# Fitting an antibody to a PaaI family thioesterase

The site on this PaaI family thioesterase from Ferrovibrio posed a mixed chemical problem. Aromatic and aliphatic side chains on a helical patch lay beside a run of acidic residues, so an antibody Fv had to cover nonpolar surface while accommodating charges and backbone groups that would otherwise bond to water.

Target sequence: MSVRFDASLEGWVGPFAQALIDQTAFHRWAGLELLSLASGRAEVGFTAQGEMLVFGKYVHGGVLNGLLEPPALLALLGQMREDESAMTVDVHLQHIRSVLAGERVTMTGTLLKRGRSVAFCDVTARVGDTICTTARITKTIQSKAS

Starting antibody: VH: QVQLQESGPGLVKPSETLSLTCTVSGGSVSSLRYAWGWIRQPPGKGLEWIGSIFYSGSTNYNPSLKSRVTISVDTSKNQFSLKMNSMTAADTAVYYCARILVFQLFPDSPAILQGPDYWGQGTLVTVSS VL: QSALTQPPSVSGAPGQRVAISCTGSSAYINPESPVHWYQQLPRTAPKLLIYGKLNGTSGVPDRFSGSQSGTSASLVITGLQPEDEADYFCQSVDRSLNALVFGTGTKVTVL

A model of the two together, with the target as the first chain:
Amino acid sequence: MSVRFDASLEGWVGPFAQALIDQTAFHRWAGLELLSLASGRAEVGFTAQGEMLVFGKYVHGGVLNGLLEPPALLALLGQMREDESAMTVDVHLQHIRSVLAGERVTMTGTLLKRGRSVAFCDVTARVGDTICTTARITKTIQSKAS
Amino acid sequence: QVQLQESGPGLVKPSETLSLTCTVSGGSVSSLRYAWGWIRQPPGKGLEWIGSIFYSGSTNYNPSLKSRVTISVDTSKNQFSLKMNSMTAADTAVYYCARILVFQLFPDSPAILQGPDYWGQGTLVTVSS
Amino acid sequence: QSALTQPPSVSGAPGQRVAISCTGSSAYINPESPVHWYQQLPRTAPKLLIYGKLNGTSGVPDRFSGSQSGTSASLVITGLQPEDEADYFCQSVDRSLNALVFGTGTKVTVL
């Protein structure tokens, strides 16, 4: 199914987000799928399988640490100008419930606030309605031309 | 929205240097999202990428042309340019400027994400005595 | 030589399905270097139709689709229309050189 992009997004945002998910080796290794994208919000999915599993049963917590990063950046893209870049400076997360082999995980990134040089994002990973991992992610924003 | 327009001479003598300029309107050559490229097409033939330049000055050139090609960017005029030395009849082609979506994973090494999404109208350059 | 090879021509009657192949080495066609497709109508600049396996830019009819497997990609046109008569180019990225590579081009003829 095609990803649904909010019509208000600037033209570069959709292609950029889709390519970042599809063309990055780590994202392909995890089988990430972009599900939806809007200004301030993104949804990304994957199925728990393969080398991400510990003893064939549970997703390694460290895998989730890495996979919660993309939804945060994607949630921010719609509020970034073309002369801006962003870098993660802090990730705080809590693993609340194990993700089991075969489960479908949906990660929702939400932009809480974008200031001049800092953005605050939340990301929640769920299986169905059950929250498995939450993260708060702080990004710096730099402008290269002004 | 974004528009690209090639300008420069339509006729070049053999062994001389081609100089083309692309003027960008509706967007900025300083964007972190795009690199700016040149592509050519000999009459009745296929497309050949010549090279591209990113805001930082980072360039990528077609290896078969690299020894005689220079691409530059002028942010004050919102333009980028192509110089190609030692022109021959084989260089007769329509020359296009184009916008190429990139990702900047490292400050000075943007990765191409998507081929050209906007092209200029093209300008025919004929190499003839 | 050309990094990406396409058939020189394909043809079909209106309403039919045609497919254009694009083949190369794993250096040019792989999961991190998806194939993009361009349509070039006579005397015009190429137009981006398909980026990767996804639908193309705004204004591209749904009858155009792309797929990729191994070192091959395919552009499929279902419900062929007279206005689809054009040249079609595949394009990918050589990641080692960060370079655009274009296919040899395919002329689609509507019978």

Every structure and outcome here came from computation, and none reflects a measured affinity. Antibody residues carry H: or L: for the heavy or light chain, target residues have no prefix, and numbering is sequential along each chain. Each design was built on and compared with the reference, meaning the best design up to that point.

## 1. H:R33Y + L:G56F

In the starting antibody, H:R33 of CDR-H1 lay against W12, F16 and E82 and hydrogen-bonded to the E84 backbone, while L:G56 of CDR-L2 had no lasting contact. The design came out about level in the prediction, and neither change was kept. Tyrosine reproduced the arginine's contacts, and L:F56 reached F5 and Q18, but the added contact brought no net gain.

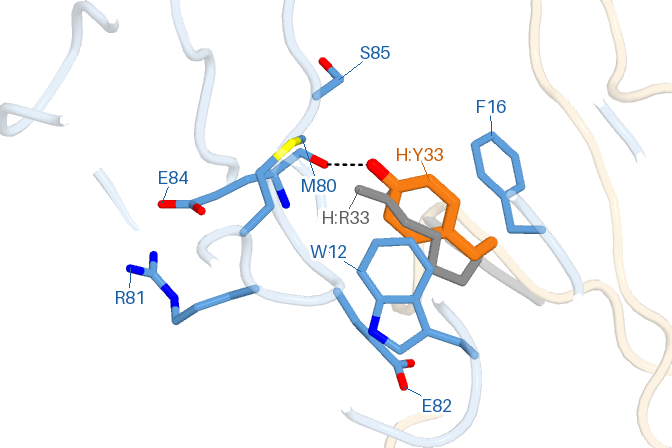
H:R33Y beside W12, F16, E82 and E84, with the old side chain gray, the new one orange and target residues blue. Here and below, any dashes link polar atoms that lie close in one sampled model; a bond that most other predictions lack is treated as absent in the text.

## 2. H:R33Y + H:G57R

The same replacement of H:R33, next to W12, F16, E82 and E84, was paired with a change at H:G57, a CDR-H2 residue with no steady partner. The calculation favored this design, which became the reference. Tyrosine again preserved the old contacts, and H:R57 did not settle on the target, so the contacts did not explain the gain.

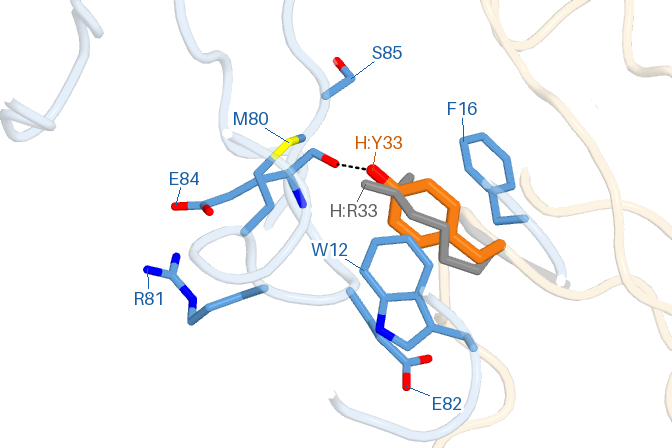
H:R33Y among W12, F16, E82 and E84.

## 3. H:L32H + L:E32Q

H:L32 in CDR-H1 made a backbone-to-backbone hydrogen bond with E82 and rested against D83, E84 and K144. L:E32 in CDR-L1 touched A25. The pair fell far behind in the prediction and was dropped. No reliable binding arrangement emerged. Polar histidine may have been a poor substitute for leucine, although either change could have contributed.

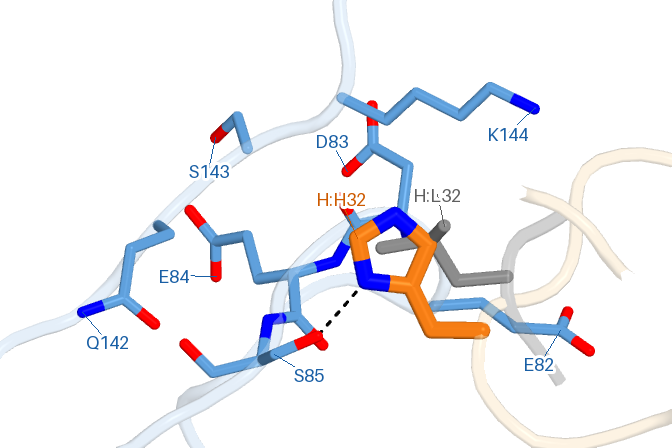
H:L32H beside E82, D83, E84 and K144.

## 4. H:L32A

This design changed only H:L32, the leucine bonded to E82 and lying along D83, E84 and K144. It was strongly disfavored by the calculation, and leucine stayed. The antibody could not be placed with confidence. Alanine offers the same backbone groups, so the leucine side chain probably helped seat the loop where that hydrogen bond could form.

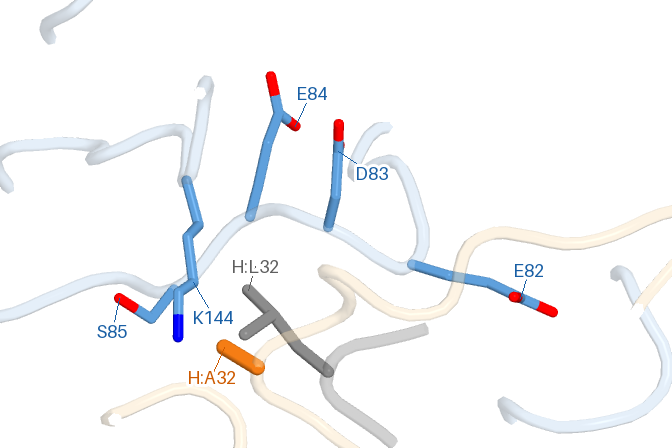
H:L32A beside E82, D83, E84 and K144.

## 5. L:P34D

L:P34 in CDR-L1 sat against Q23. With aspartate there, the design came out far behind and was set aside.

L:D34 formed a salt bridge with R28, and L:P31 traded its packing against R28 for a backbone hydrogen bond. However, H:L101 lost P15, and the H:L113 backbone lost its bond to Q23. Proline's rigidity may have supported the wider interface in a way that a new charge pair could not replace.

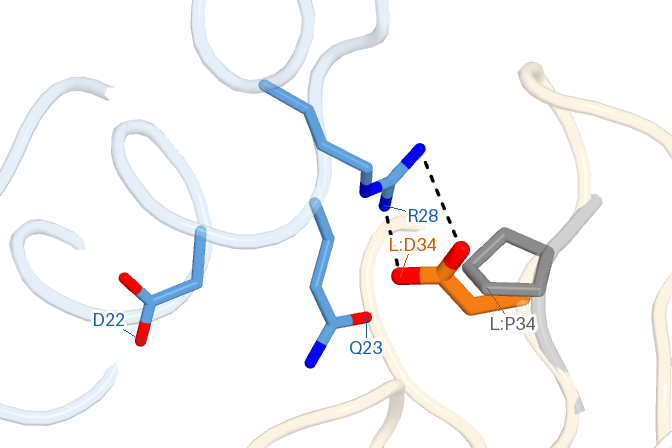
L:P34D near D22, Q23 and R28, with the old binder overlaid on the new pose.

## 6. H:Y33H + H:F103D

H:Y33 touched W12, F16 and E82 and bonded to the E84 backbone, while H:F103 in CDR-H3 covered F16 and L20. The calculation heavily disfavored the pair, leaving the reference unchanged. It gave no dependable model of the complex. Burying aspartate against nonpolar residues is costly, and histidine has less reach than tyrosine, so either could have been responsible.

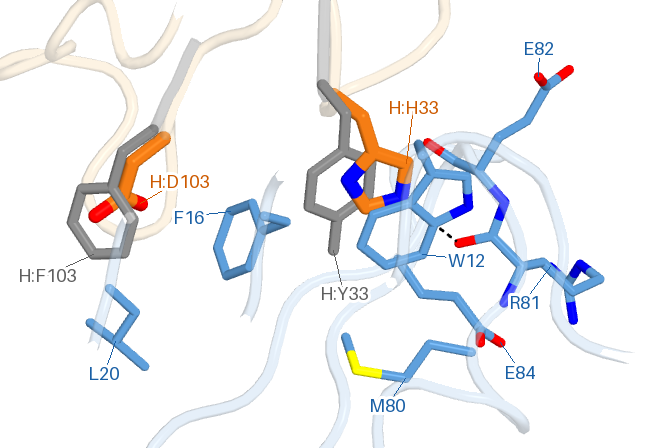
H:Y33H + H:F103D around W12, F16, L20 and E82.

## 7. H:Y33L + H:F103S

The same rings, which shared F16 and extended toward W12 and L20 respectively, became leucine and serine. This design also finished far behind and was discarded. Its placement on the target remained uncertain. No charge had been introduced, which suggested that lost bulk or hydrogen bonding was enough to do harm, though the two positions could not be separated.

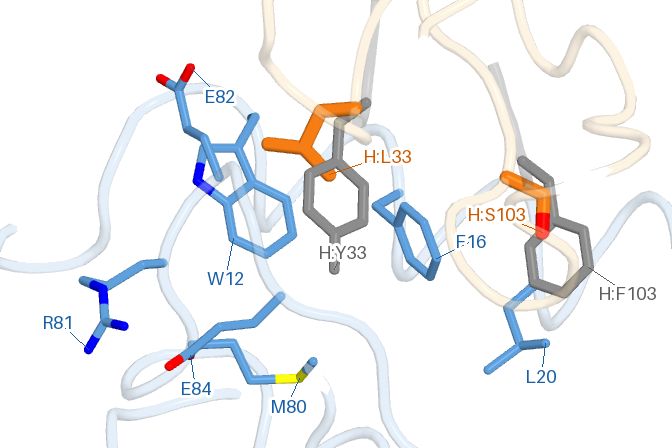
H:Y33L + H:F103S around W12, F16, L20 and E82.

## 8. L:E32I

The glutamate L:E32 touched only A25. Isoleucine came out ahead in the prediction and entered the reference. It lay against Q23, A25 and R28, while L:P31 gave up its contact with R28. Glutamine and arginine have hydrocarbon stems beneath their polar tips, and an uncharged side chain probably suited those stems better than a glutamate that had formed no salt bridge.

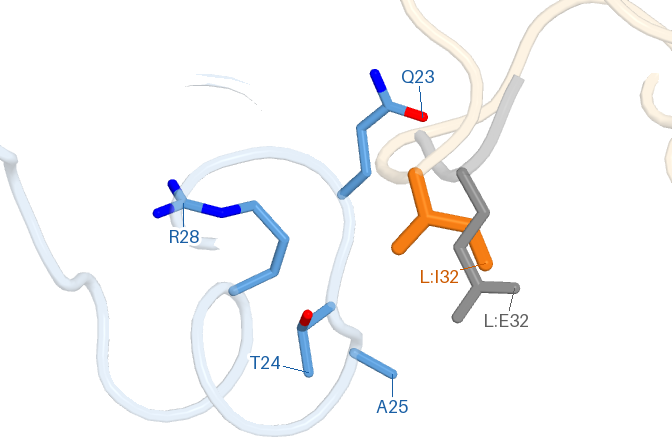
L:E32I beside Q23, T24, A25 and R28.

## 9. H:L101F + H:P107F

Both changes fell in CDR-H3, where H:L101 met P15 and F16 and H:P107 had no persistent contact. The design was strongly disfavored and was not carried forward.

H:F101 retained P15 and F16, and H:F107 reached Q142, S143 and K144. The antibody shifted, however, and although the L:P31 backbone gained a bond to R28, both H:L113 and L:I32 lost interactions with Q23. In this setting, accommodating the rings may have cost more than their packing returned.

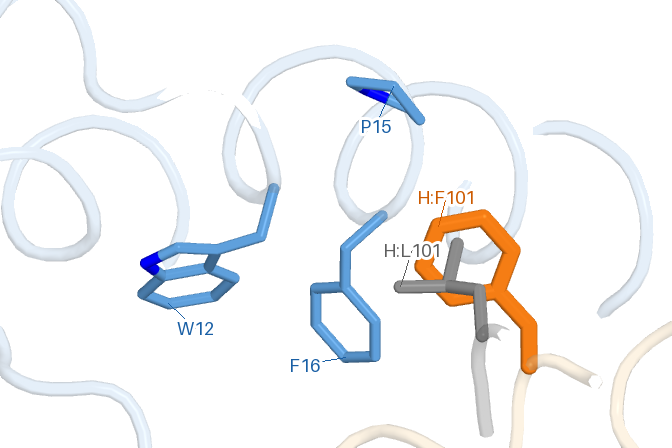
H:L101F beside W12, P15 and F16.

## 10. H:L101F + H:I112R + L:I32V

H:L101 rested on P15 and F16, H:I112 in CDR-H3 only grazed Q23, and L:I32 met Q23, A25 and R28. The calculation favored the combination, and all three changes were kept.

H:F101 now lay against G11, W12 and P15, H:R112 still just brushed Q23, and L:V32 retained Q23 and R28. H:Y34 gained a hydrogen bond to the W12 backbone and contact with E82, and H:F103 added A19. Meanwhile H:L113 left F16 and A19, and H:L32 left E84. A better fit around W12 was a plausible reason, but no single change could be credited.

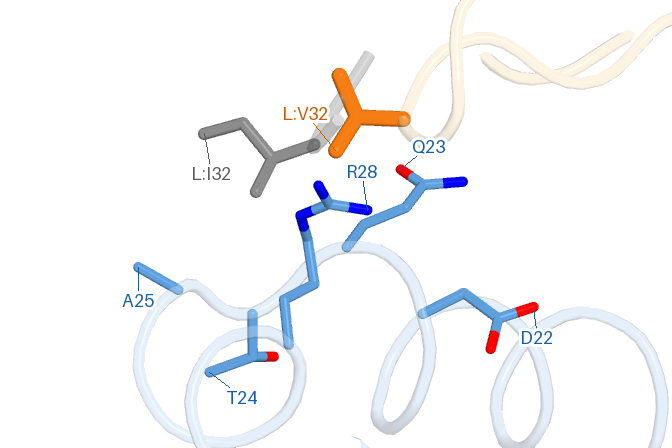
L:I32V beside Q23, A25 and R28.

## 11. H:S31D + H:L32I + L:P34K

H:S31 and the H:L32 backbone both hydrogen-bonded to E82, while L:P34 lightly touched Q23. The prediction put this design far behind, so the reference stood.

H:D31 placed a negative charge near E82, and H:I32 touched K144 but lacked the backbone bond. L:K34 took over a salt bridge to D22 from L:K53, which bonded instead to V3 and Q18. Elsewhere, H:Y34 lost E82 and H:F106 lost M87. Repulsion and disrupted bonding at E82 probably contributed, as might the loss of proline.

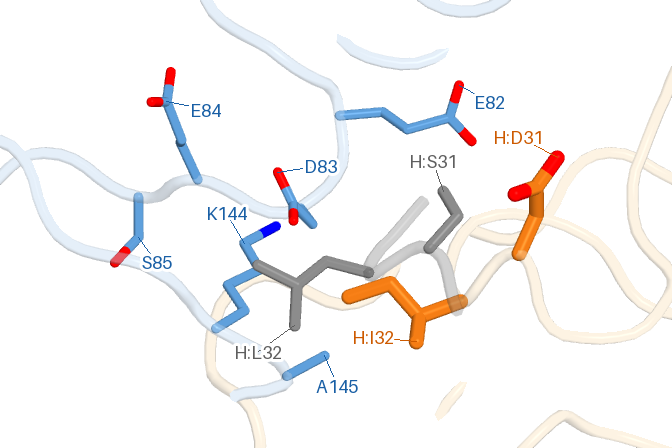
H:S31D + H:L32I near E82, D83, E84 and K144.

## 12. H:Y55F

H:Y55 in CDR-H2 leaned on K144. Removing its hydroxyl left the prediction essentially unchanged, and the reference kept tyrosine. Phenylalanine held the same contact, while H:F101 lost G11. The ring, rather than the hydroxyl, appeared to supply the interaction with the lysine.

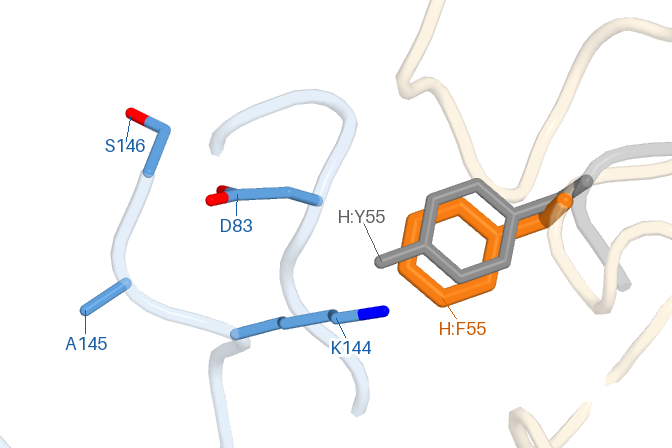
H:Y55F beside D83, K144 and S146.

## 13. H:Y55F + H:P107F + L:G56F

In this reference, H:Y55 and H:P107 both touched K144, and L:G56 had no stable partner. The design came out ahead and became the new reference.

H:F55 met D83 and K144, L:F56 met P15, and H:F107 spread across D83 to S85 and Q142 to K144. Hydrogen bonds appeared from H:S30 to S146 and from the H:L105 backbone to S85, although H:F101 lost G11. Broader coverage of the target's strands may have helped. Each change had appeared earlier in a level or disfavored design, so its value seemed to depend on the surrounding residues.

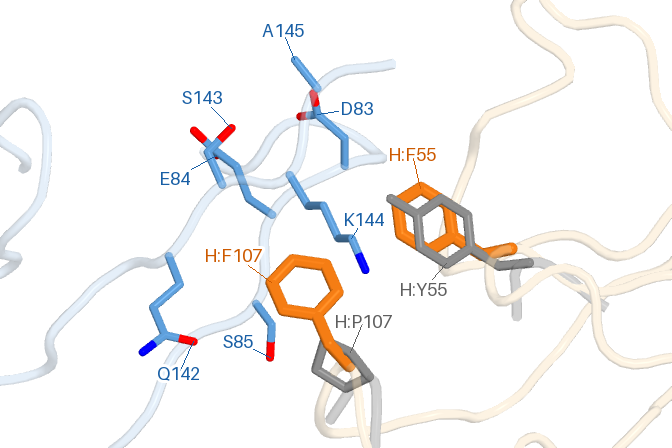
H:Y55F + H:P107F against D83 to S85 and Q142 to A145.

## 14. H:Y34L + H:F55V + L:Y51K

H:Y34 bonded to the W12 backbone and touched W12 and E82, H:F55 covered D83 and K144, and the framework residue L:Y51 lay on P15. The calculation strongly disfavored these changes, and none was retained.

H:L34 only skimmed E82, while H:V55 and L:K51 made no sustained contact. The bonds to S85 and S146 disappeared, although L:F56 added F5 and G14. The replacements probably could not fill the space left by the flat rings, but their individual costs remained unknown.

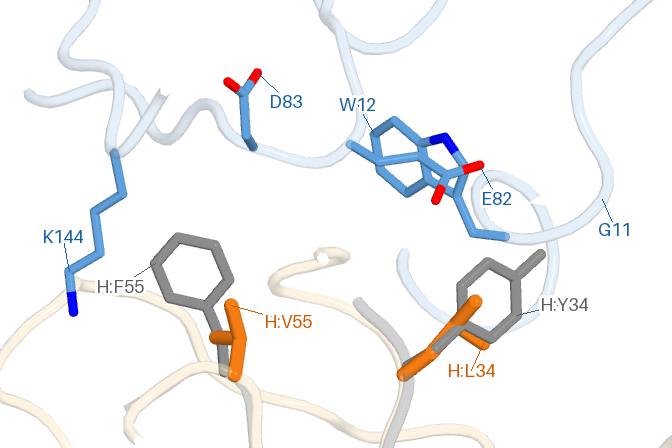
H:Y34L + H:F55V near W12, E82, D83 and K144.

## 15. H:Y33R

H:Y33, still against W12, F16 and E82 and bonded to the E84 backbone, was returned to arginine. The result was roughly a tie, and tyrosine stayed. Arginine kept W12, E82 and the E84 bond, lost F16 and added a bond to the R81 backbone, while H:Y34 lost its bond to W12. Either side chain apparently had enough reach to combine packing with hydrogen bonding.

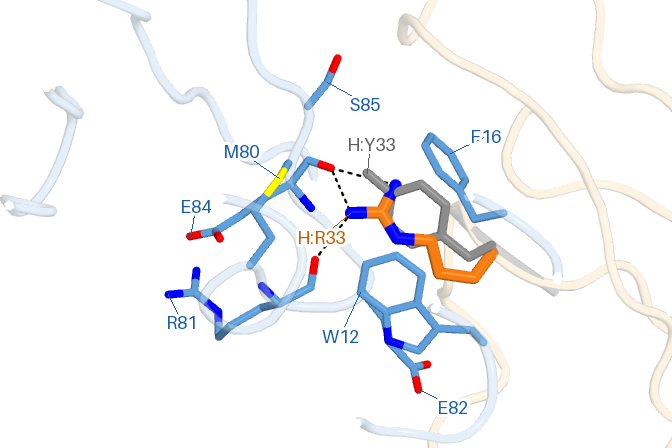
H:Y33R among W12, F16, R81, E82 and E84.

## 16. H:F106N + L:V32Y + L:K53S

H:F106 in CDR-H3 touched M87, L:V32 met Q23 and R28, and L:K53 in CDR-L2 formed a salt bridge with D22. The design came out about even and was not adopted.

H:N106 only brushed S85 and M87, L:Y32 kept the valine's partners, and L:S53 had no regular contact. The bonds to S85 and S146 were lost, as was the contact of H:F107 with D83. These interactions may have mattered little, or the changes may have offset one another.

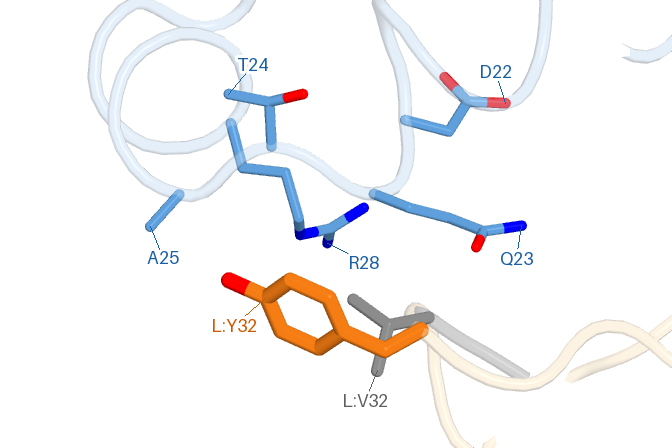
L:V32Y beside Q23, A25 and R28.

## The resulting antibody and its site

Design 13 was the best overall. It came out far ahead of the starting antibody in the prediction, with a confidently modelled interface.

Final sequence: VH: QVQLQESGPGLVKPSETLSLTCTVSGGSVSSLYYAWGWIRQPPGKGLEWIGSIFFSRSTNYNPSLKSRVTISVDTSKNQFSLKMNSMTAADTAVYYCARIFVFQLFFDSPARLQGPDYWGQGTLVTVSS VL: QSALTQPPSVSGAPGQRVAISCTGSSAYINPVSPVHWYQQLPRTAPKLLIYGKLNFTSGVPDRFSGSQSGTSASLVITGLQPEDEADYFCQSVDRSLNALVFGTGTKVTVL

It carried H:R33Y + H:Y55F + H:G57R + H:L101F + H:P107F + H:I112R + L:E32V + L:G56F.

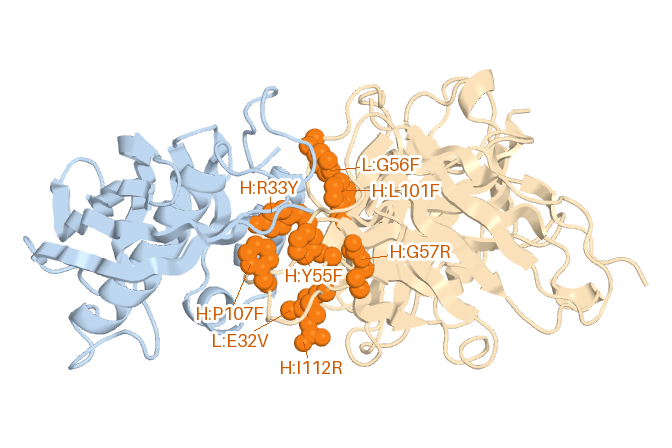
The final complex, with the target pale blue, the binder pale orange and side chains that differ from the start as orange spheres.

The predictions favored aromatic coverage of the patch formed by W12, P15, F16 and L20, supplied by H:Y34, H:F101, H:F103, L:Y51 and L:F56. They also favored H:F55 and H:F107 against the surface around D83 and K144. Most of that evidence came from combined changes, so it supported the arrangement more firmly than any one ring.

At E82, the favored designs kept neutral H:S31 and the backbone bond of H:L32. Position H:33 accepted tyrosine or arginine, both long hydrogen-bond donors. Near Q23 and R28, the calculation preferred an uncharged packing residue at L:32 and proline at L:34.

The predictions argued against shortening H:L32 or putting a charge at L:34. In combined changes, they also disfavored an acid beside E82 and small or charged replacements for the rings over the nonpolar patch. New salt bridges did not rescue designs that lost established packing and backbone hydrogen bonds.